# Shaping a helical minibinder against a bacterial four-helix bundle protein

The target, a bacterial four-helix bundle protein: MNSTTKNAPQKTTSASCSAEAQSNKISSFRDLIIWQRSMAIAKEVYAATKQFPREELYGLTSQLRRCSVSVPSNIAEGFKRWHKTELKQFLNISAGSLAELETQILLARSFNYIDAGKADCILKEIFSCEKMISKFASKY

The starting binder, a 72-residue minibinder with three helices: MPLSLAERSARYRRRIARAEADGDDEEARVVALLQADDIIASIVDSGDDSPENQRLERQAEDIFDRAWDLIQ

The two are predicted to dock like this:
Amino acid sequence: MNSTTKNAPQKTTSASCSAEAQSNKISSFRDLIIWQRSMAIAKEVYAATKQFPREELYGLTSQLRRCSVSVPSNIAEGFKRWHKTELKQFLNISAGSLAELETQILLARSFNYIDAGKADCILKEIFSCEKMISKFASKY
Amino acid sequence: MPLSLAERSARYRRRIARAEADGDDEEARVVALLQADDIIASIVDSGDDSPENQRLERQAEDIFDRAWDLIQ
Repeated sequence: MNSTTKNAPQKTTSASCSAEAQSNKISSFRDLIIWQRSMAIAKEVYAATKQFPREELYGLTSQLRRCSVSVPSNIAEGFKRWHKTELKQFLNISAGSLAELETQILLARSFNYIDAGKADCILKEIFSCEKMISKFASKY
Repeated sequence: MPLSLAERSARYRRRIARAEADGDDEEARVVALLQADDIIASIVDSGDDSPENQRLERQAEDIFDRAWDLIQ
């Protein structure tokens, strides 16, 4: 039969925007909304910390950046595991990193290192991710 | 082109069915997890504890639990 249609399923309405960018690879953690949002948080933290005083370079700047990267890193690692309990464990590590990040953003705001409006925006995204992880992990 | 959660869920189910037909249990499980993730994001984004969100949360839980059954 024709075609085995290996192309058809992946090319549904190929006239749609950018279907090839999303449909041609094996599904992975990069497709997770929670991972994508945690990556965005990390990018926002890197941007926000660029304006920090130089004396924080190896202090709060470094801590915030390291903590923010830990969130998507642990989500990705849990997703690569094949056991439900391992996924939950790595999601809990990410939740811990989000709580640490929240604390550090609040501290940076209290020092006026981050504009209050920007800090509130980042905090809102952190809270959203915390809620998602809680719902993912709450079944245990 | 924003699809509704219902439309996206239909797409996830078709992908899961295709992976199952191909005997690709790993892909089927991964796509089920992606569906649960999408539902959970929708619940969190709506910000309320409506009966509909409670139903969706149970649906996501069910999908998540069945994803691990695909290994067996």

The site combines hydrophobic side chains of the target, including Ile33, Phe79, Trp82, Met132 and Phe136, with charged ones such as Arg37, Lys84 and Lys135. The binder lays its second helix across this surface, and its third helix reaches the target's Trp82, Lys84 and Lys135.

All structures and changes in binding described here are computed predictions, and none has been confirmed by experiment. Each round mutates the working design, the best binder so far, and is judged against it. Residues belong to the binder unless assigned to the target.

## 1. Asp37Ile and Ala41Thr

This pair is predicted to be severely damaging. The variant cannot be placed on the target with confidence and is dropped. Asp37 normally hydrogen-bonds to the backbone of the target's Ile33 and Ile34, which an isoleucine side chain cannot do. Threonine may also crowd the spot where Ala41 meets the target's Ile33 and Met132.

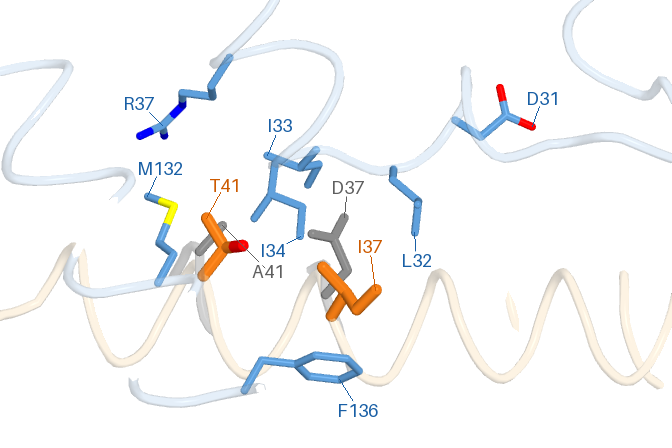
Asp37Ile and Ala41Thr near the target's Ile33, Ile34 and Met132, with old side chains gray, new ones orange and target residues blue. Throughout, dashed lines are the polar contacts of just the one model drawn; the text goes by what most predictions agree on, which may be fewer bonds.

## 2. Leu33Ser, Ile40Leu and Val44Ser

These mutations are also predicted to be severely damaging and are discarded. Ser33 still touches the target's Phe79, and Leu40 keeps the partners of Ile40. Ser44, however, trades valine's packing against the target's Ser128, Lys131, Met132 and Lys135 for a hydrogen bond to that Ser128. Lost hydrophobic burial is a plausible cause.

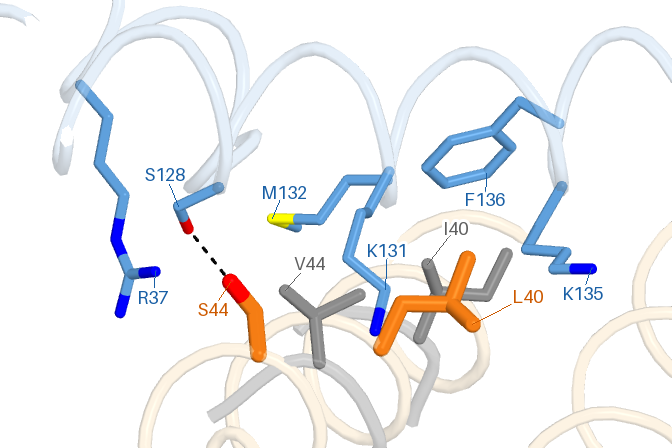
Ile40Leu and Val44Ser beside the target's Ser128, Lys131, Met132, Lys135 and Phe136.

## 3. Ala41Tyr and Ile71Tyr

The two tyrosines are predicted to be damaging, so the working design stands. Tyr41 keeps alanine's contacts and adds packing and a hydrogen bond with the target's Arg37, but Asp45 loses its salt bridge to that arginine. The ring may be displacing a more useful partner. Position 71 makes no steady contact before or after.

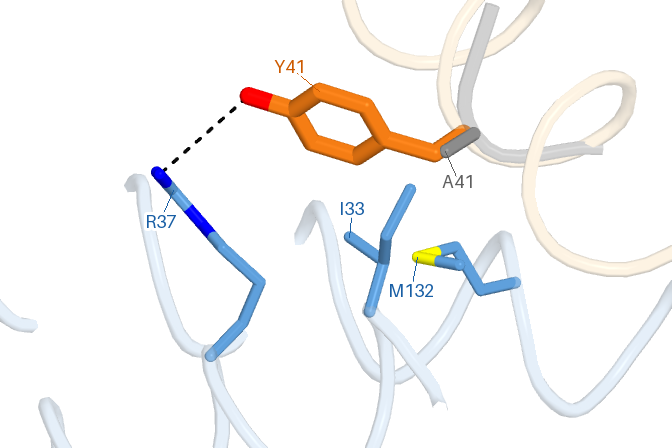
Ala41Tyr with the target's Ile33, Arg37 and Met132.

## 4. Val31Ala and Glu61Pro

This combination is predicted to be damaging and is set aside. Position 31 loses a marginal contact with the target's Ser27, and Pro61 only grazes the target's Lys139, against which glutamate rested. Proline lacks a backbone amide hydrogen and may distort the third helix.

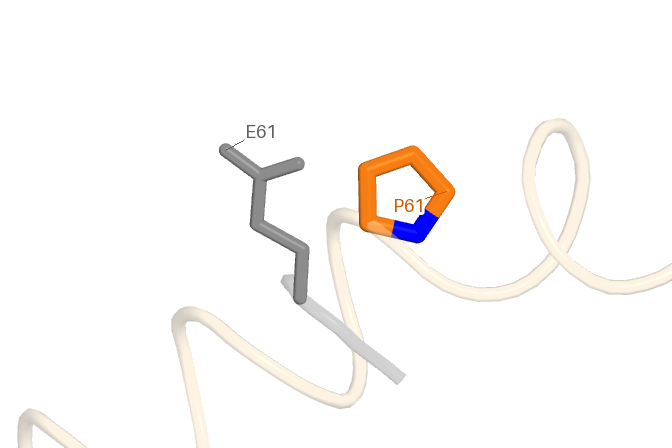
Glu61Pro, with the old binder overlaid on the new pose and no target residue near enough to draw.

## 5. Asp45Asn and Glu57Ala

Together these are predicted to be severely damaging. No reliable binding mode emerges, and neither is kept. Asp45 pairs with the target's Arg37 and Glu57 with the target's Lys135. Removing both negative charges probably deprives the binder of its electrostatic hold on this end of the site.

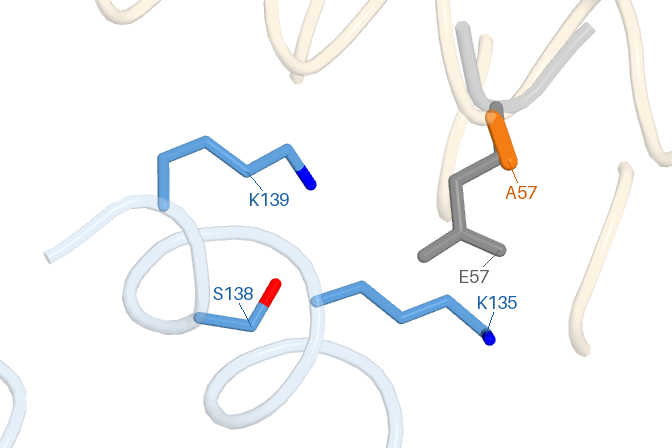
Glu57Ala, overlaid on the earlier design's pose, near the target's Lys135, Ser138 and Lys139.

## 6. Glu27Ala, Ala36Gln and Glu57Asp

This set is predicted to be severely damaging and is rejected, again without a dependable model of the complex. Alanine cannot reproduce the hydrogen bond from Glu27 to the target's Ser27. Asp57 retains its charge but may be too short to reach the target's Lys135. Gln36 adds bulk where alanine had no steady contact.

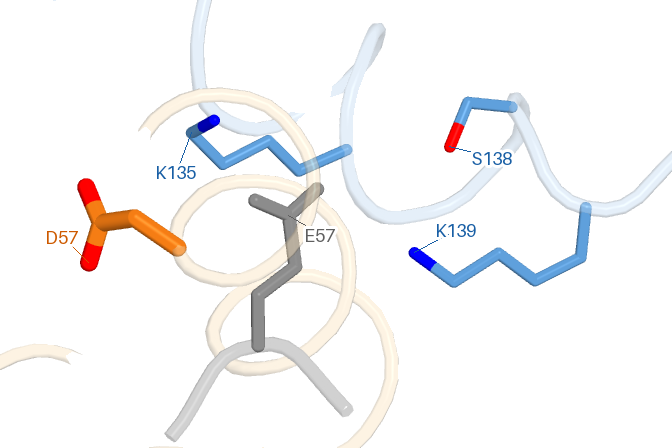
Glu57Asp, overlaid on the earlier design's pose, near the target's Lys135, Ser138 and Lys139.

## 7. Val30Ala, Ala32Gly and Phe64Leu

These mutations are predicted to be advantageous, and all three enter the working design. Ala30 stays against the target's Phe79 but leaves its Ser27, while position 32 remains out of contact. Leu64 meets the target's Phe136 in place of its Lys84, Leu87 and Tyr140, and Asp65 loses its salt bridge to that lysine.

Meanwhile, Arg29 gains a hydrogen bond to the backbone of the target's Arg81, and Leu33 reaches the target's Phe136. Smaller side chains may let the second helix settle more snugly, though no single mutation can be credited.

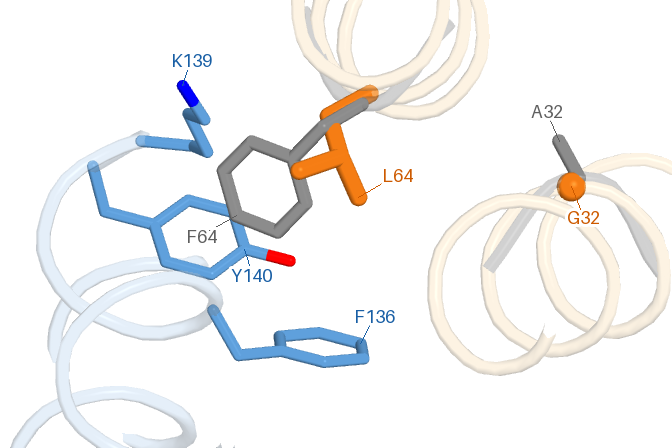
Phe64Leu and Ala32Gly, with the old binder overlaid on the new pose, and the target's Phe136, Lys139 and Tyr140.

## 8. Arg29Ala, Ala36Asn and Ile71Met

This trio is predicted to be damaging and is not retained. Ala29 still touches the target's Trp82 but gives up the hydrogen bond to the target's Arg81 backbone. Met71 rests on the same tryptophan, as Ile71 does in the working design, and Asn36 only brushes the target's Phe136. Glu27, Ala30 and Leu33 also lose contacts, suggesting that this end of the helix loosens.

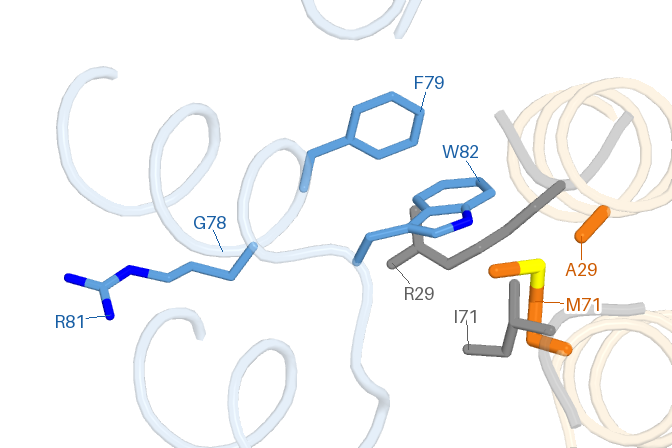
Arg29Ala and Ile71Met near the target's Phe79, Arg81 and Trp82.

## 9. Asp22Ser and Glu26Asp

The pair is predicted to be tolerated, with no clear gain, so the working design is unchanged. Position 22 loses a faint contact with the target's Pro9, and Asp26 still lies against the target's Trp82. Both positions appear peripheral. Ala30 and Leu34 lose touch with the target's Phe79 at little apparent cost.

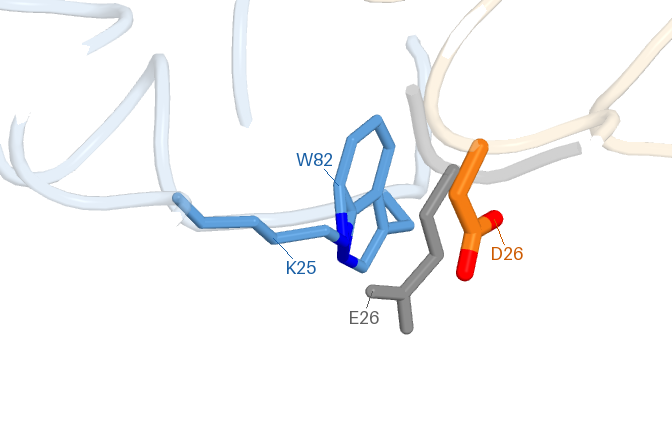
Glu26Asp with the target's Lys25 and Trp82.

## 10. Glu26Val, Asp37Glu and Asp45Asn

These changes are predicted to be severely damaging and are abandoned. Val26 leaves the target's Trp82, and neutral Asn45 replaces the salt bridge to the target's Arg37 with a glancing contact. Glu37 preserves the hydrogen bonds to the target's backbone, but its extra length may shift the helix, since Ile40, Ala41 and Ile43 all lose some packing.

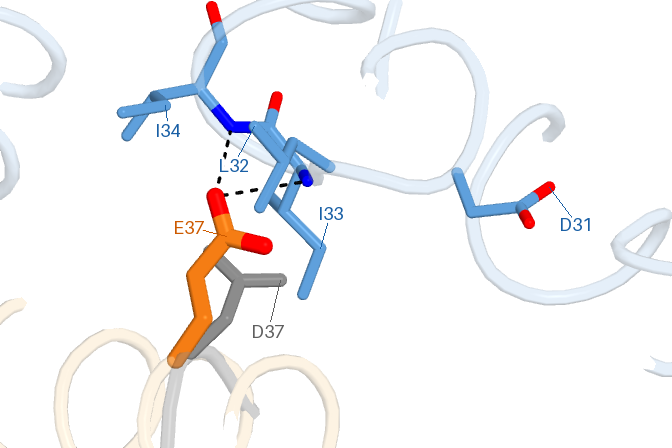
Asp37Glu, with the old binder overlaid on the new pose, beside the target's Asp31, Leu32, Ile33 and Ile34.

## 11. Arg15Lys, Ala41His and Glu61Tyr

This variant is predicted to be damaging and goes no further. Lys15 loses arginine's hydrogen bond to the target's Ser27. Yet His41 gains one to the target's Arg37, and Tyr61 bonds to the target's Ser138 and Lys135 backbone. The contacts alone do not explain the outcome, although a ring at position 41 also accompanies the decline in round 3.

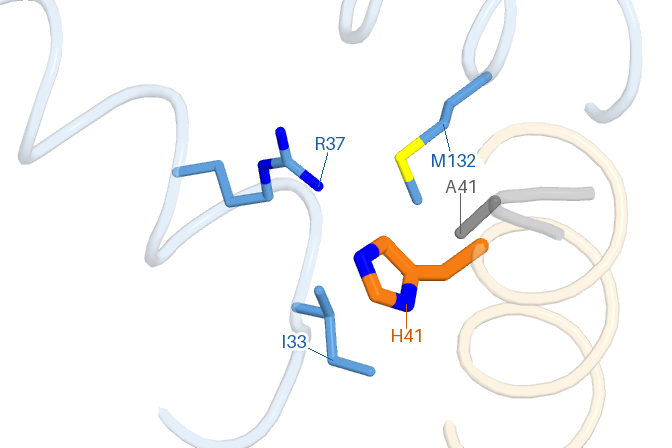
Ala41His with the target's Ile33, Arg37 and Met132.

## 12. Ile43Met, Leu64Asn and Trp68Arg

The combination is predicted to be severely damaging and is discarded. Trp68 lies against the target's Trp82, His83, Lys84, Leu87 and Tyr140, whereas Arg68 touches only the similarly charged lysine. Asn64 leaves the target's Phe136 to hydrogen-bond with its Tyr140, and Met43 slips almost clear of the target's Lys135. The new polar groups probably cannot replace the lost nonpolar packing.

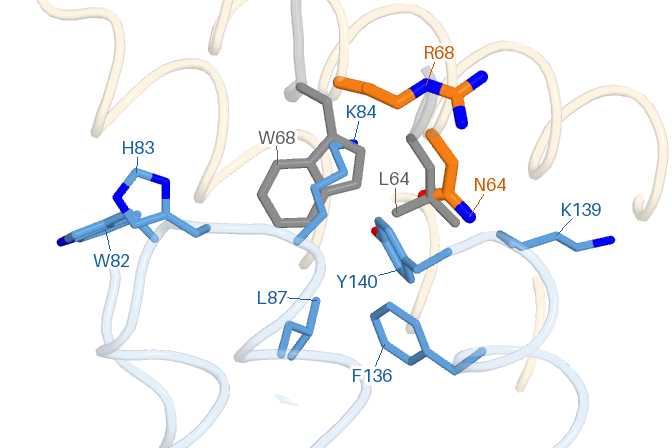
Trp68Arg and Leu64Asn among the target's Trp82, His83, Lys84, Leu87, Phe136 and Tyr140.

## 13. Leu64Phe and Leu70Arg

These mutations are predicted to be tolerated but offer no advantage, and the working design keeps both leucines. Phe64 retains the target's Phe136 and recovers its Lys84, Leu87 and Tyr140, and the Asp65 salt bridge returns. Position 70 stays off the interface. Either hydrophobic residue seems to suit position 64, which hints that the gain in round 7 owes more to positions 30 or 32.

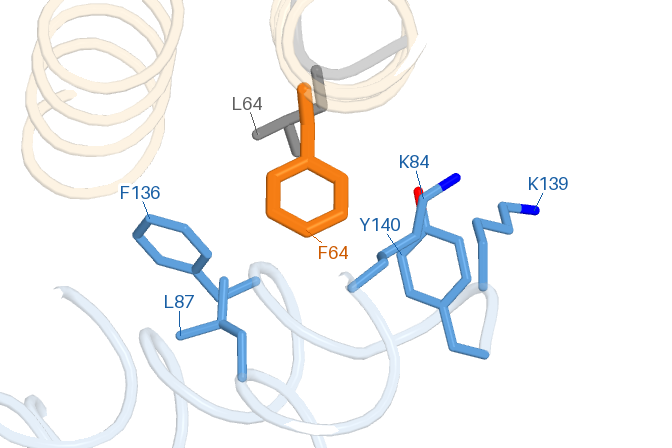
Leu64Phe with the target's Lys84, Leu87, Phe136 and Tyr140.

## 14. Gly23Ala and Ala41Leu

This pair is predicted to be severely damaging and is dropped. Leu41 touches the target's Ile33 and Met132 just as alanine does, while Leu34 loses the target's Phe79. The added bulk may prop the helix away from the surface. Position 23 has no steady target contact, but replacing glycine could strain its loop.

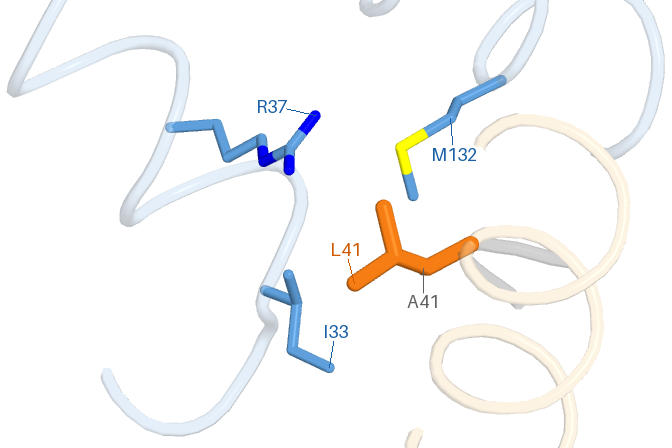
Ala41Leu with the target's Ile33, Arg37 and Met132.

## 15. Asp22Ser and Val44Leu

Here too the mutations are predicted to be severely damaging, and neither is adopted. Asp22Ser, at the edge of the interface, was part of a tolerated pair in round 9, so suspicion falls on Val44Leu. Leucine no longer contacts the target's Ser128, and Ile43 parts from the target's Lys135. As serine also fares poorly here, the position seems to need valine's shape as well as its hydrophobicity.

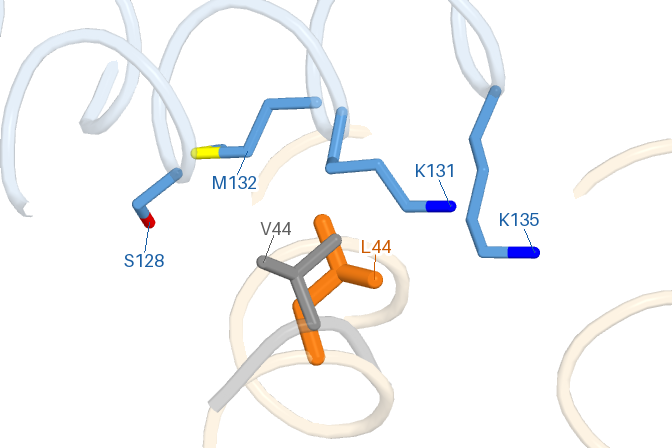
Val44Leu against the target's Ser128, Lys131, Met132 and Lys135.

## 16. Gly23Trp, Leu34Met and Asp45Tyr

This set is predicted to be severely damaging and is rejected. Met34 keeps the target's Asp31 but loses its Leu32 and Phe79. Tyr45 lies against the target's Arg37 and Ser128 but cannot form a salt bridge. Trp23 finds no steady partner and removes the loop glycine. Any of these could contribute.

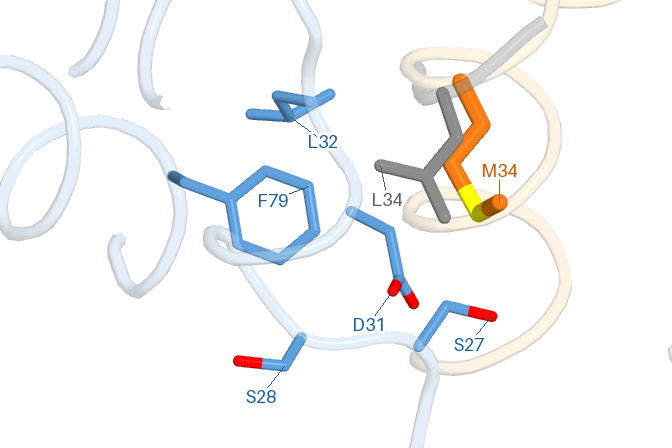
Leu34Met near the target's Asp31, Leu32 and Phe79.

## 17. Leu34Ala and Ala41Thr

The two changes are predicted to be severely damaging, leaving the working design as it is. Ala34 scarcely reaches the target's Asp31 and Leu32 and misses its Phe79, while Thr41 keeps alanine's partners. Arg15 and Glu27 both lose their hydrogen bonds to the target's Ser27. New salt bridges from Arg15 and Asp24 apparently cannot offset a poorer fit.

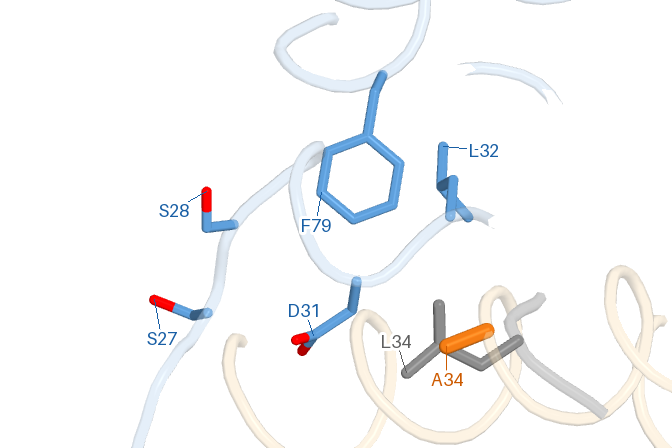
Leu34Ala near the target's Asp31, Leu32 and Phe79.

## 18. Leu33Ile and Trp68Phe

This pair is predicted to be advantageous and joins the working design. The binder's Ile33 keeps the target's Phe79 but releases its Phe136. Phe68 holds the target's Trp82, His83, Lys84 and Leu87 while giving up its Tyr140. Asp65 regains its salt bridge to the target's Lys84, and Glu57 packs against the target's Lys135, although Glu26 and Asp38 lose contacts. The smaller ring may seat the third helix better, but the two effects cannot be separated.

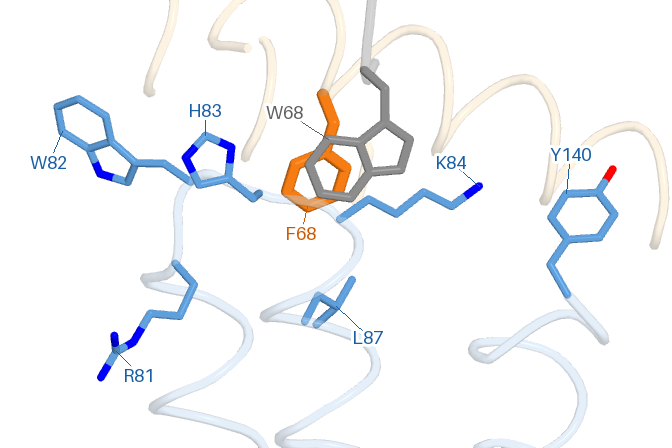
Trp68Phe with the target's Trp82, His83, Lys84, Leu87 and Tyr140.

## The resulting design

The best design carries Val30Ala, Ala32Gly, Leu33Ile, Phe64Leu and Trp68Phe. Its interface is modelled with confidence, and it is predicted to be a large improvement on the starting binder.

Its sequence: MPLSLAERSARYRRRIARAEADGDDEEARAVGILQADDIIASIVDSGDDSPENQRLERQAEDILDRAFDLIQ

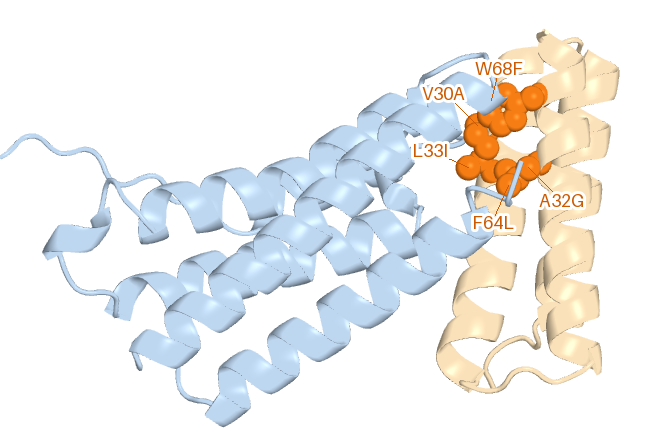
The final complex, with the target pale blue, the binder pale orange and side chains that differ from the start as orange spheres.

## What this target wants from a binder

The predictions favor a closely fitting second helix. Ala30, Ile33 and Leu34 cover the target's Phe79, while Ile40, Ala41 and Val44 surround its Met132. Every variant with a larger residue at position 41, or with serine or leucine at position 44, fares worse. On the third helix, the models favor leucine or phenylalanine at position 64 and an aromatic ring at position 68, against the target's Trp82 and Leu87.

The favored polar contacts depend on both charge and reach. Asp37 binds the backbone of the target's Ile33 and Ile34, while Asp45, Glu57 and Asp65 pair with the target's Arg37, Lys135 and Lys84, respectively. Arg15 and Glu27 hold the target's Ser27, and Arg29 holds the backbone of its Arg81.

Because the mutations come in groups, individual assignments remain inferences. Overall, the predictions argue against neutralizing Asp45, changing the length of Asp37 or Glu57, making the packing positions polar, replacing Gly23 or putting proline in a helix. They favor a compact fit over added bulk, even when that bulk brings new hydrogen bonds.